The target is a bacterial protein with an ArsR-type helix-turn-helix domain, a fold commonly used to bind DNA, and the sequence here may cover only that domain.

Target sequence: MRLLADPTRIKILWALLQCETSVACLAGVVGAAPAAVSQHLGKLRLAGLVESRRVGSYIYYTAESPRVRALLAEALNQSQFIQQVAGRQS

The binder is a nanobody, which starts as: QVQLQESGGGLVQPGGSLRLSCAASGFILIIANMSWVRQAPGEGREWVSVIAGFSGDTYYVDSVKGRFTIARDNVKNTLYLLMDSLKSDDTAVYYCAKTFRLFRPGESDYWGQGTQVTVSS

Structure prediction before any mutation:
């Protein structure tokens, strides 16, 4: 969970679960400088959570989907679990 | 679950226009890579256009540039293909697709049922 202590990394992982995208697009989505996004991606890639693909001179990223979904689901489900309790009481 | 429903096809004369719609449910359309793909009779599927998730950058196959426009509406969660200056070569079944990768279809992509476009005099 230390990798998910930074909200910028959470946003990056969420975006990469939606579709393959670039550093430039991610920088816009998370509101950070491209260099900062690149540093986060480097750490996430070393942790096995993201992969990269080279297309010409550009690099595109995807999330390692099952592991990232599990990590984000754990972080989010505590809040969503409490909300879902009302539906199960009926 | 992801569902895609195309509409707006029909019979049109050469030089005419049509607007295709793809109603999407089960996901937020503007954060997905969305494509239009067509299949003419007796031929394979041909990629026509894609709009990239997040940025909204648009791409077209050369044969439709300047005539077709891909667009999306985040309020209606609907993808569009505006087709102008239609030619007989544009006759095909048009499919809406949700793709994960840019410029490359994959096994986990989602497809609609298709809508027929026929261009004839």
């Amino acid at each position: 969970m230390r990798l998910l202590a930074d909200p910028t990394r959470i946003k990056i992982l969420w975006a990469l679960l939606q579709c393959e995208t670039s550093v430039a697009c991610l920088a816009g989505v998370v509101g950070a400088a491209p260099a900062a996004v690149s540093q986060h991606l480097g750490k996430l890639r070393l942790a096995g959570l993201v992969e990269s693909r080279r297309v010409g001179s550009y690099i595109y990223y995807t999330a390692e989907s099952p592991r990232v979904r599990a990590l984000l689901a754990e972080a989010l489900n505590q809040s969503q679990f409490i909300q879902q309790v009302a539906g199960r009481q009926s | 679950q992801v569902q895609l429903q195309e509409s707006g096809g029909g019979l049109v004369q050469p030089g005419g226009s049509l607007r295709l719609s793809c109603a999407a449910s089960g996901f937020i359309l503007i954060i997905a890579n969305m494509s239009w793909v067509r299949q003419a009779p007796g031929e394979g599927r041909e990629w026509v256009s894609v709009i990239a998730g997040f940025s909204g950058d648009t791409y077209y196959v050369d044969s439709v540039k300047g005539r077709f426009t891909i667009a999306r509406d985040n309020v209606k969660n609907t993808l569009y293909l505006l087709m102008d200056s239609l030619k007989s070569d544009d006759t095909a079944v048009y499919y809406c697709a949700k793709t994960f990768r840019l410029f490359r279809p994959g096994e986990s992509d989602y497809w609609g049922q298709g809508t027929q476009v026929t261009v004839s005099s």

The site on the target has a helical side, made of W14, A15, L16, L17, Q18, C25 and V29, and a strand side, made of R53, V55, Y60, T62 and A63. It also includes the loop residues C19 and E20. Numbering runs sequentially along each chain and follows no antibody scheme. All the structures and effects described here come from computation, and none has been measured at the bench.

Predicted affinity for the target decreases following F100I, with the starting nanobody as reference. This CDR3 substitution trades a flat aromatic ring for a smaller, branched side chain that is still hydrophobic. Neither molecule can be placed reliably on the target, so there are no contacts to compare, but the result hints that hydrophobicity alone is not enough at this position. The start remains the running best.

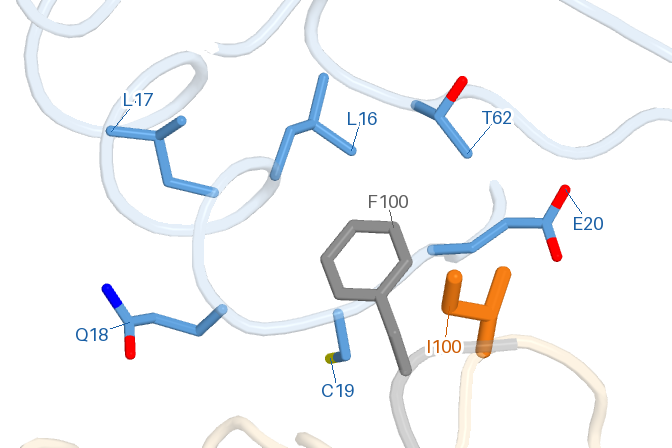
F100I near target L16, L17, Q18, C19, E20 and T62, with the old side chain in gray, the new one in orange and target residues in blue. Only one of the repeated predictions is pictured each time, with dashes for its possible hydrogen bonds; the text counts only contacts that most of the models share.

For R101G, the computed consequence for complex formation is a loss. A long, positively charged side chain disappears from CDR3, and glycine gives the backbone extra freedom. Either change could be costly, but the binding mode is uncertain both before and after, so contacts cannot settle the matter.

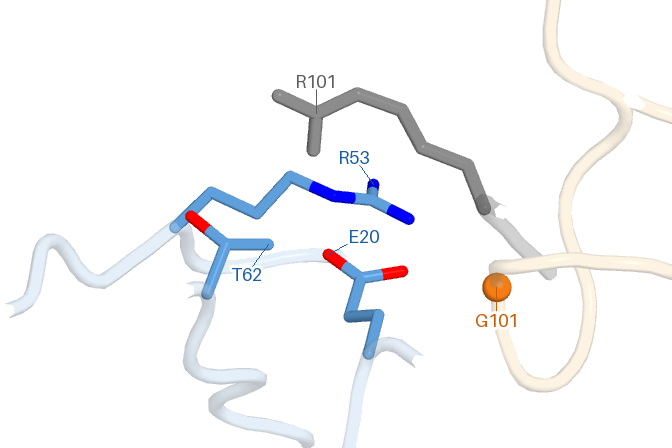
R101G, shown with target E20, R53 and T62.

Swapping in F54Q and R101L is expected to leave the nanobody a weaker binder. CDR2 gives up an aromatic ring for a polar amide, while CDR3 exchanges a charge for a hydrophobic group. There is still no dependable pose, and the loss cannot be assigned to either substitution alone.

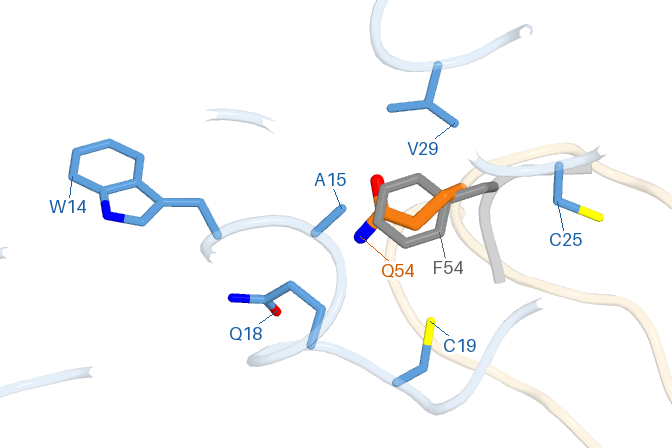
F54Q, shown with target W14, A15, Q18, C19, C25 and V29.

Following R101N and L102P, modelled affinity decreases relative to the start. These neighbouring CDR3 substitutions remove a charge and constrain the backbone, and the placement on the target stays unresolved. Every mutant that replaces the binder's R101 has now fared worse, although only the glycine tests that position by itself.

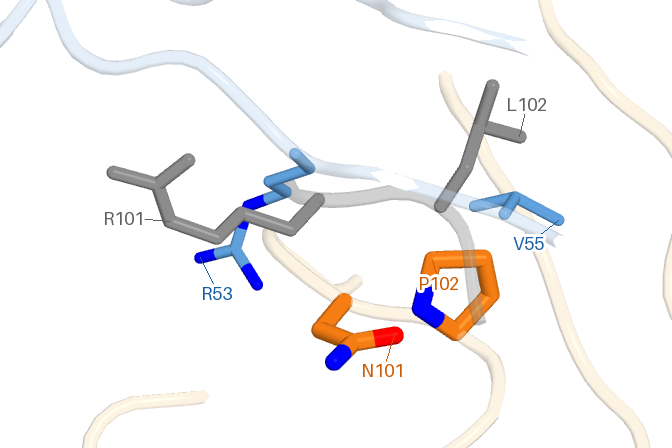
R101N and L102P near target R53 and V55, with the old binder laid onto the new pose.

The predicted consequence of R104L for complex formation is a gain. The nanobody now settles into a defined pose, with L104 of CDR3 lying against target R53. A reasonable inference is that the original arginine brought a positive charge too close to another, whereas leucine can rest on the target arginine's aliphatic stem without that repulsion. This mutant becomes the running best.

We can now read the rest of the interface. On the binder, I31 and N33 of CDR1 and F54 and S55 of CDR2 meet the target's helices and loop, while CDR3 reaches from that loop onto the strands.

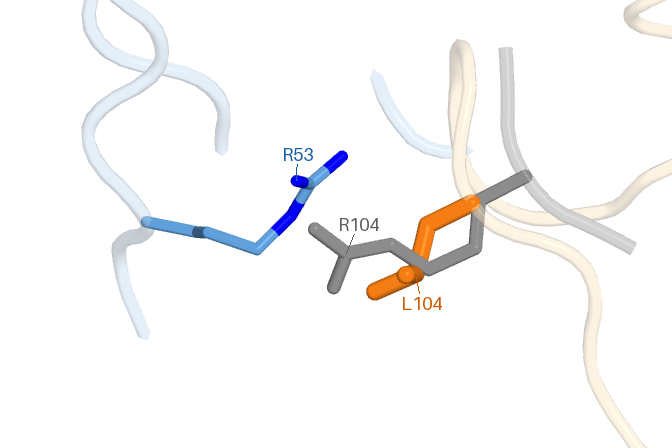
R104L, shown with target R53.

Swapping in L104G gives a weaker predicted binder than the running best. Glycine has no side chain to lay against target R53, and the pose becomes uncertain again. Since glycine also lacks the original positive charge, removing that charge is probably only part of what leucine does. Its packing, or its firmer backbone, seems to matter too, and L104 stays.

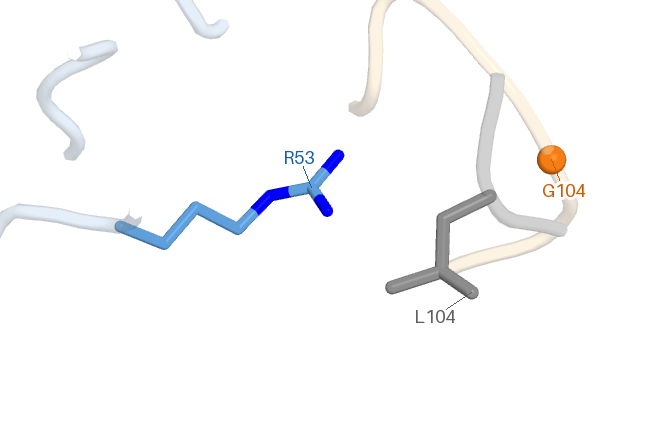
L104G, shown with target R53.

Computed affinity falls sharply following S55M and F100N. In the running best, the binder's S55 touches target C25, and its F100 lies against target Q18, C19 and T62 while making a main-chain hydrogen bond with the backbone of E20. The mutant has no well-defined pose. Asparagine offers much less packing surface than the ring, and methionine may be too long for the serine's place, but the pair does not separate these effects.

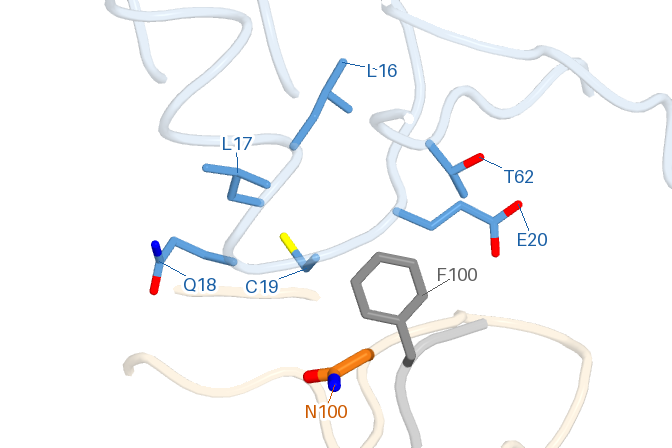
F100N, shown with target L16, L17, Q18, C19, E20 and T62.

For L102P on its own, the modelled consequence is a large loss. The binder's L102 packs against target Y60 and uses its backbone to hydrogen-bond with target E20 and R53. Proline has no amide hydrogen to donate and restricts the main-chain angles, so it probably disrupts the loop shape that makes these bonds possible. No reliable binding mode survives. The same substitution may have contributed to the earlier loss alongside R101N.

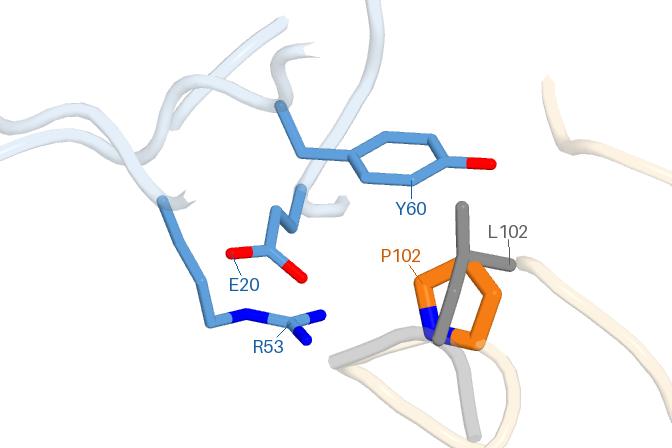
L102P, shown with target E20, R53 and Y60.

Swapping in I31N and F100K is predicted to leave a much weaker binder. Beforehand, I31 of CDR1 rests against target W14 and Q18, and the binder's F100 ring covers target Q18, C19 and T62. Afterwards, the nanobody cannot be placed with confidence. Both substitutions put polar groups where nonpolar surface was packed, and a lysine charge is especially expensive to shield from water, though either change could be responsible.

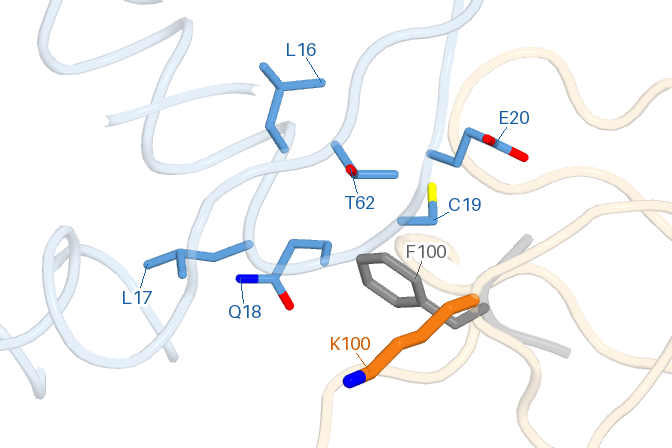
F100K, shown with target L16, L17, Q18, C19, E20 and T62.

Expected affinity decreases steeply following F54M and L104E. The binder's F54 has a broad seat on target W14, A15, Q18, C19, C25 and V29, which a flexible methionine may fill less well than a rigid ring. One might imagine glutamate at binder position 104 forming a salt bridge with target R53, where leucine only packs, but no settled pose emerges to support that. If the charge offers any benefit, it does not rescue this pair.

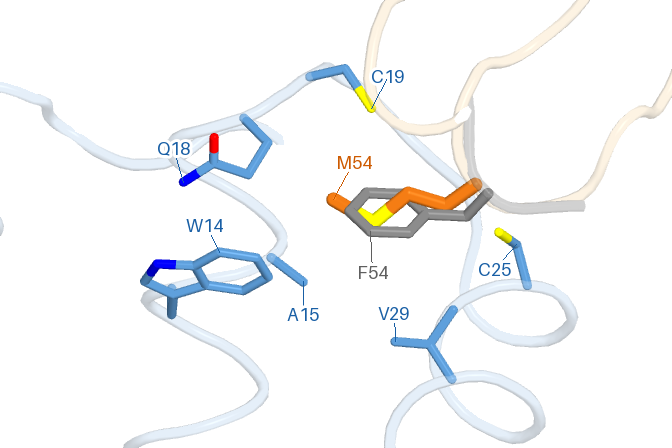
F54M, shown with target W14, A15, Q18, C19, C25 and V29.

Taken together, L102A and F103H bring a large loss in computed complex formation. In the running best these CDR3 residues cover the target's strands, with L102 against Y60 and F103 against V55. Alanine can in principle keep the backbone hydrogen bonds, but it gives up most of the side chain, and histidine is smaller and more polar than phenylalanine. Reduced hydrophobic cover is a plausible reason why the pose is no longer defined. The running best still carries only R104L.

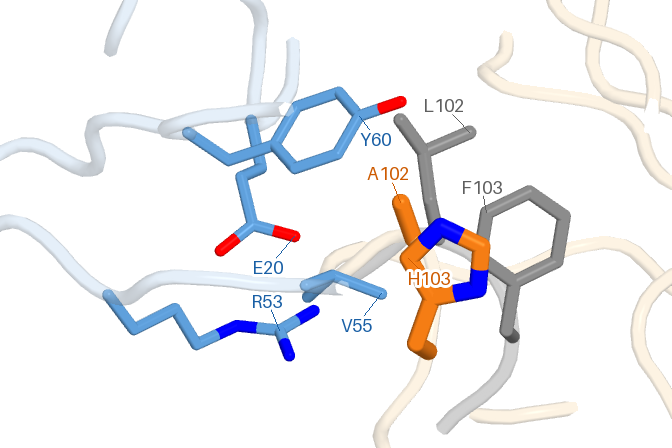
L102A and F103H, shown with target E20, R53, V55 and Y60.

Swapping in F100Y makes the nanobody a stronger predicted binder. Tyrosine keeps the ring's contacts with target Q18, C19 and T62, along with the main-chain bond to E20. Its hydroxyl adds hydrogen bonds to the backbone of target L16 and A63, and the residue also packs against L16 and E20. Elsewhere, the binder's I31 loses contact with target W14, a cost that appears to be outweighed.

This fits the poorer results for mutants carrying isoleucine, asparagine or lysine here. The site seems to suit an aromatic ring, with polarity useful at the tip, where it can reach the target's main chain. Y100 is carried forward.

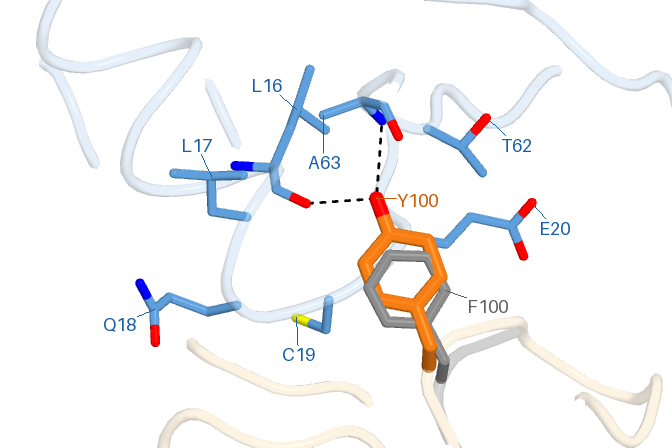
F100Y, shown with target L16, L17, Q18, C19, E20, T62 and A63.

Modelled affinity increases following L102I and F103W, with the new running best as reference. The binder's I102 makes the same backbone bonds to target E20 and R53 as leucine did, and still lies against Y60. W103, despite its size, only grazes target V55, where phenylalanine was properly packed. The contacts therefore do not explain the gain. A change in the loop's preferred shape is conceivable, but neither substitution can take the credit alone. Both are kept.

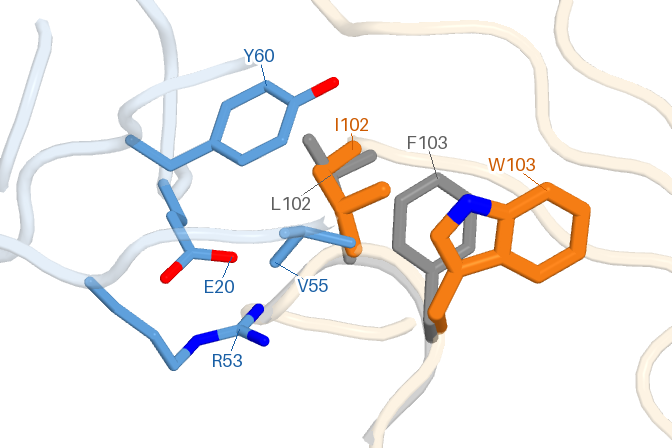
L102I and F103W, shown with target E20, R53, V55 and Y60.

For N33D with I102W, the predicted consequence is a large loss. The binder's N33 sits against target C19 and hydrogen-bonds to the backbone of E20. Aspartate has nearly the same shape, but its side chain cannot donate a hydrogen bond, and it brings a negative charge close to that glutamate. Tryptophan at binder position 102 may meanwhile crowd target Y60 and displace the backbone from E20 and R53. Either could account for the lack of a credible pose.

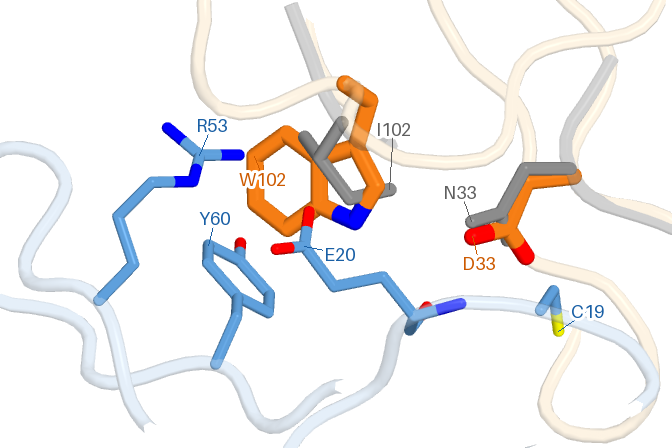
I102W and N33D near target C19, E20, R53 and Y60, with the mutant laid onto the earlier design's pose.

Swapping in F54V is expected to leave a far weaker binder. This substitution isolates the CDR2 ring, which had previously been changed only in pairs. Valine is hydrophobic but presumably too short to span the target patch from W14 and A15 to C25 and V29, and the nanobody loses its defined placement. The losses with glutamine and methionine here are also consistent with a need for a broad aromatic face.

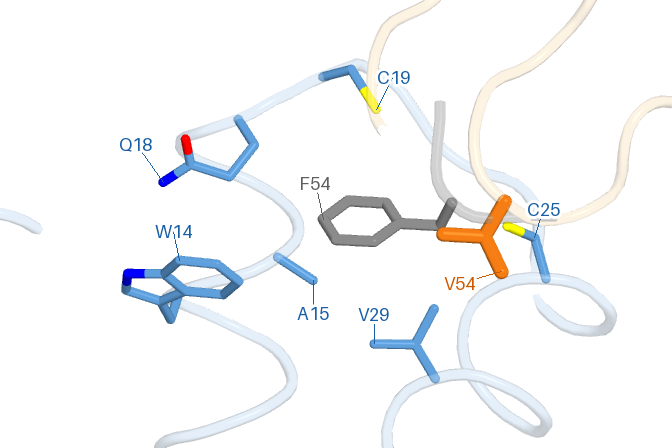
F54V, shown with target W14, A15, Q18, C19, C25 and V29.

Computed affinity drops markedly following N33K and S55D. The binder's compact N33, at target C19 and E20, becomes long and positive, while its S55, against target C25, becomes negative. Lysine might look like a partner for E20, but the existing hydrogen bond goes to that residue's backbone, where reach and geometry probably count for more than charge. Aspartate may also be poorly solvated beside the cysteine. With no trustworthy pose, these explanations remain tentative, and neither substitution is kept.

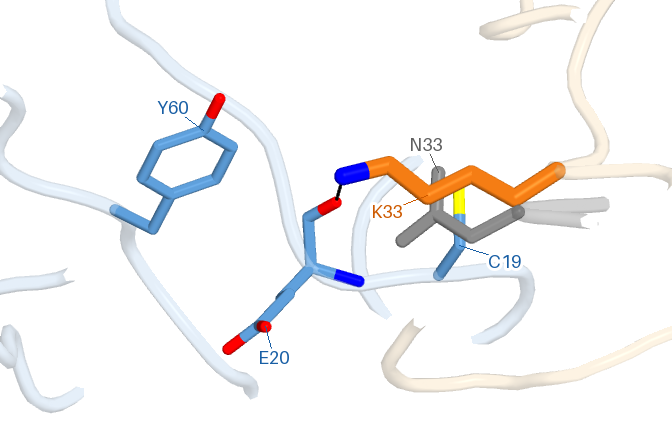
N33K, shown with target C19, E20 and Y60.

The modelled consequence of A52S and Y59L, both in CDR2, is a gain. Binder position 52 makes no persistent contact with the target as either alanine or serine. The binder's Y59 hydrogen-bonds to target Y60, whereas L59 merely brushes it. The contacts offer no explanation for the improvement, although they do show that this hydrogen bond is dispensable in the model when both substitutions are present. Both are carried forward.

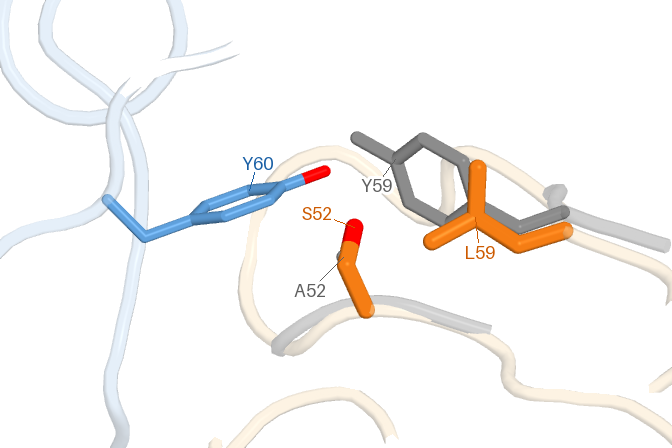
Y59L and A52S, shown with target Y60.

The best design overall combines A52S, Y59L, F100Y, L102I, F103W and R104L. It is predicted to bind far better than the start, with moderate confidence in the modelled interface.

Final sequence: QVQLQESGGGLVQPGGSLRLSCAASGFILIIANMSWVRQAPGEGREWVSVISGFSGDTLYVDSVKGRFTIARDNVKNTLYLLMDSLKSDDTAVYYCAKTYRIWLPGESDYWGQGTQVTVSS

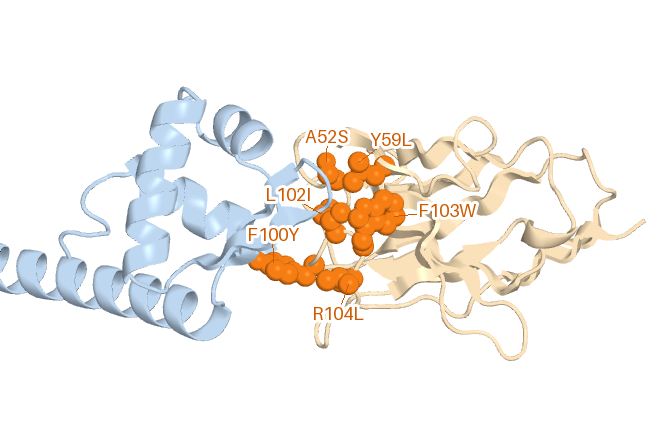
The whole final complex, with the target in pale blue, the binder in pale orange and the side chains that differ from the start as orange spheres.

The predictions favor a binder that holds this target with two aromatic residues. A phenylalanine at binder position 54 spreads over the largely helical patch around target W14, C25 and V29. A tyrosine at 100 packs among target Q18, C19, E20 and T62 and hydrogen-bonds to the main chain of L16 and A63. Toward the target's strands, the models favor medium-sized aliphatic side chains in CDR3: leucine at 104 against target R53, and isoleucine or leucine at 102 against target Y60, with the binder's backbone free to bond to E20 and R53.

Around these, the favored binder retains a hydrophobic I31 on target Q18, a neutral N33 at the backbone of target E20, a small S55 on target C25, and R101 alongside target E20. The evidence for binder positions 31, 33 and 55 comes only from paired substitutions, as does that for S52, L59 and W103, which make little or no contact. The predictions argue against losing either key ring, putting proline at 102 or glycine at 101 or 104, and leaving an arginine at 104 to face target R53. More tentatively, they disfavor new charges at 33, 55, 100 or 104, even where the target appears to offer an opposite charge nearby.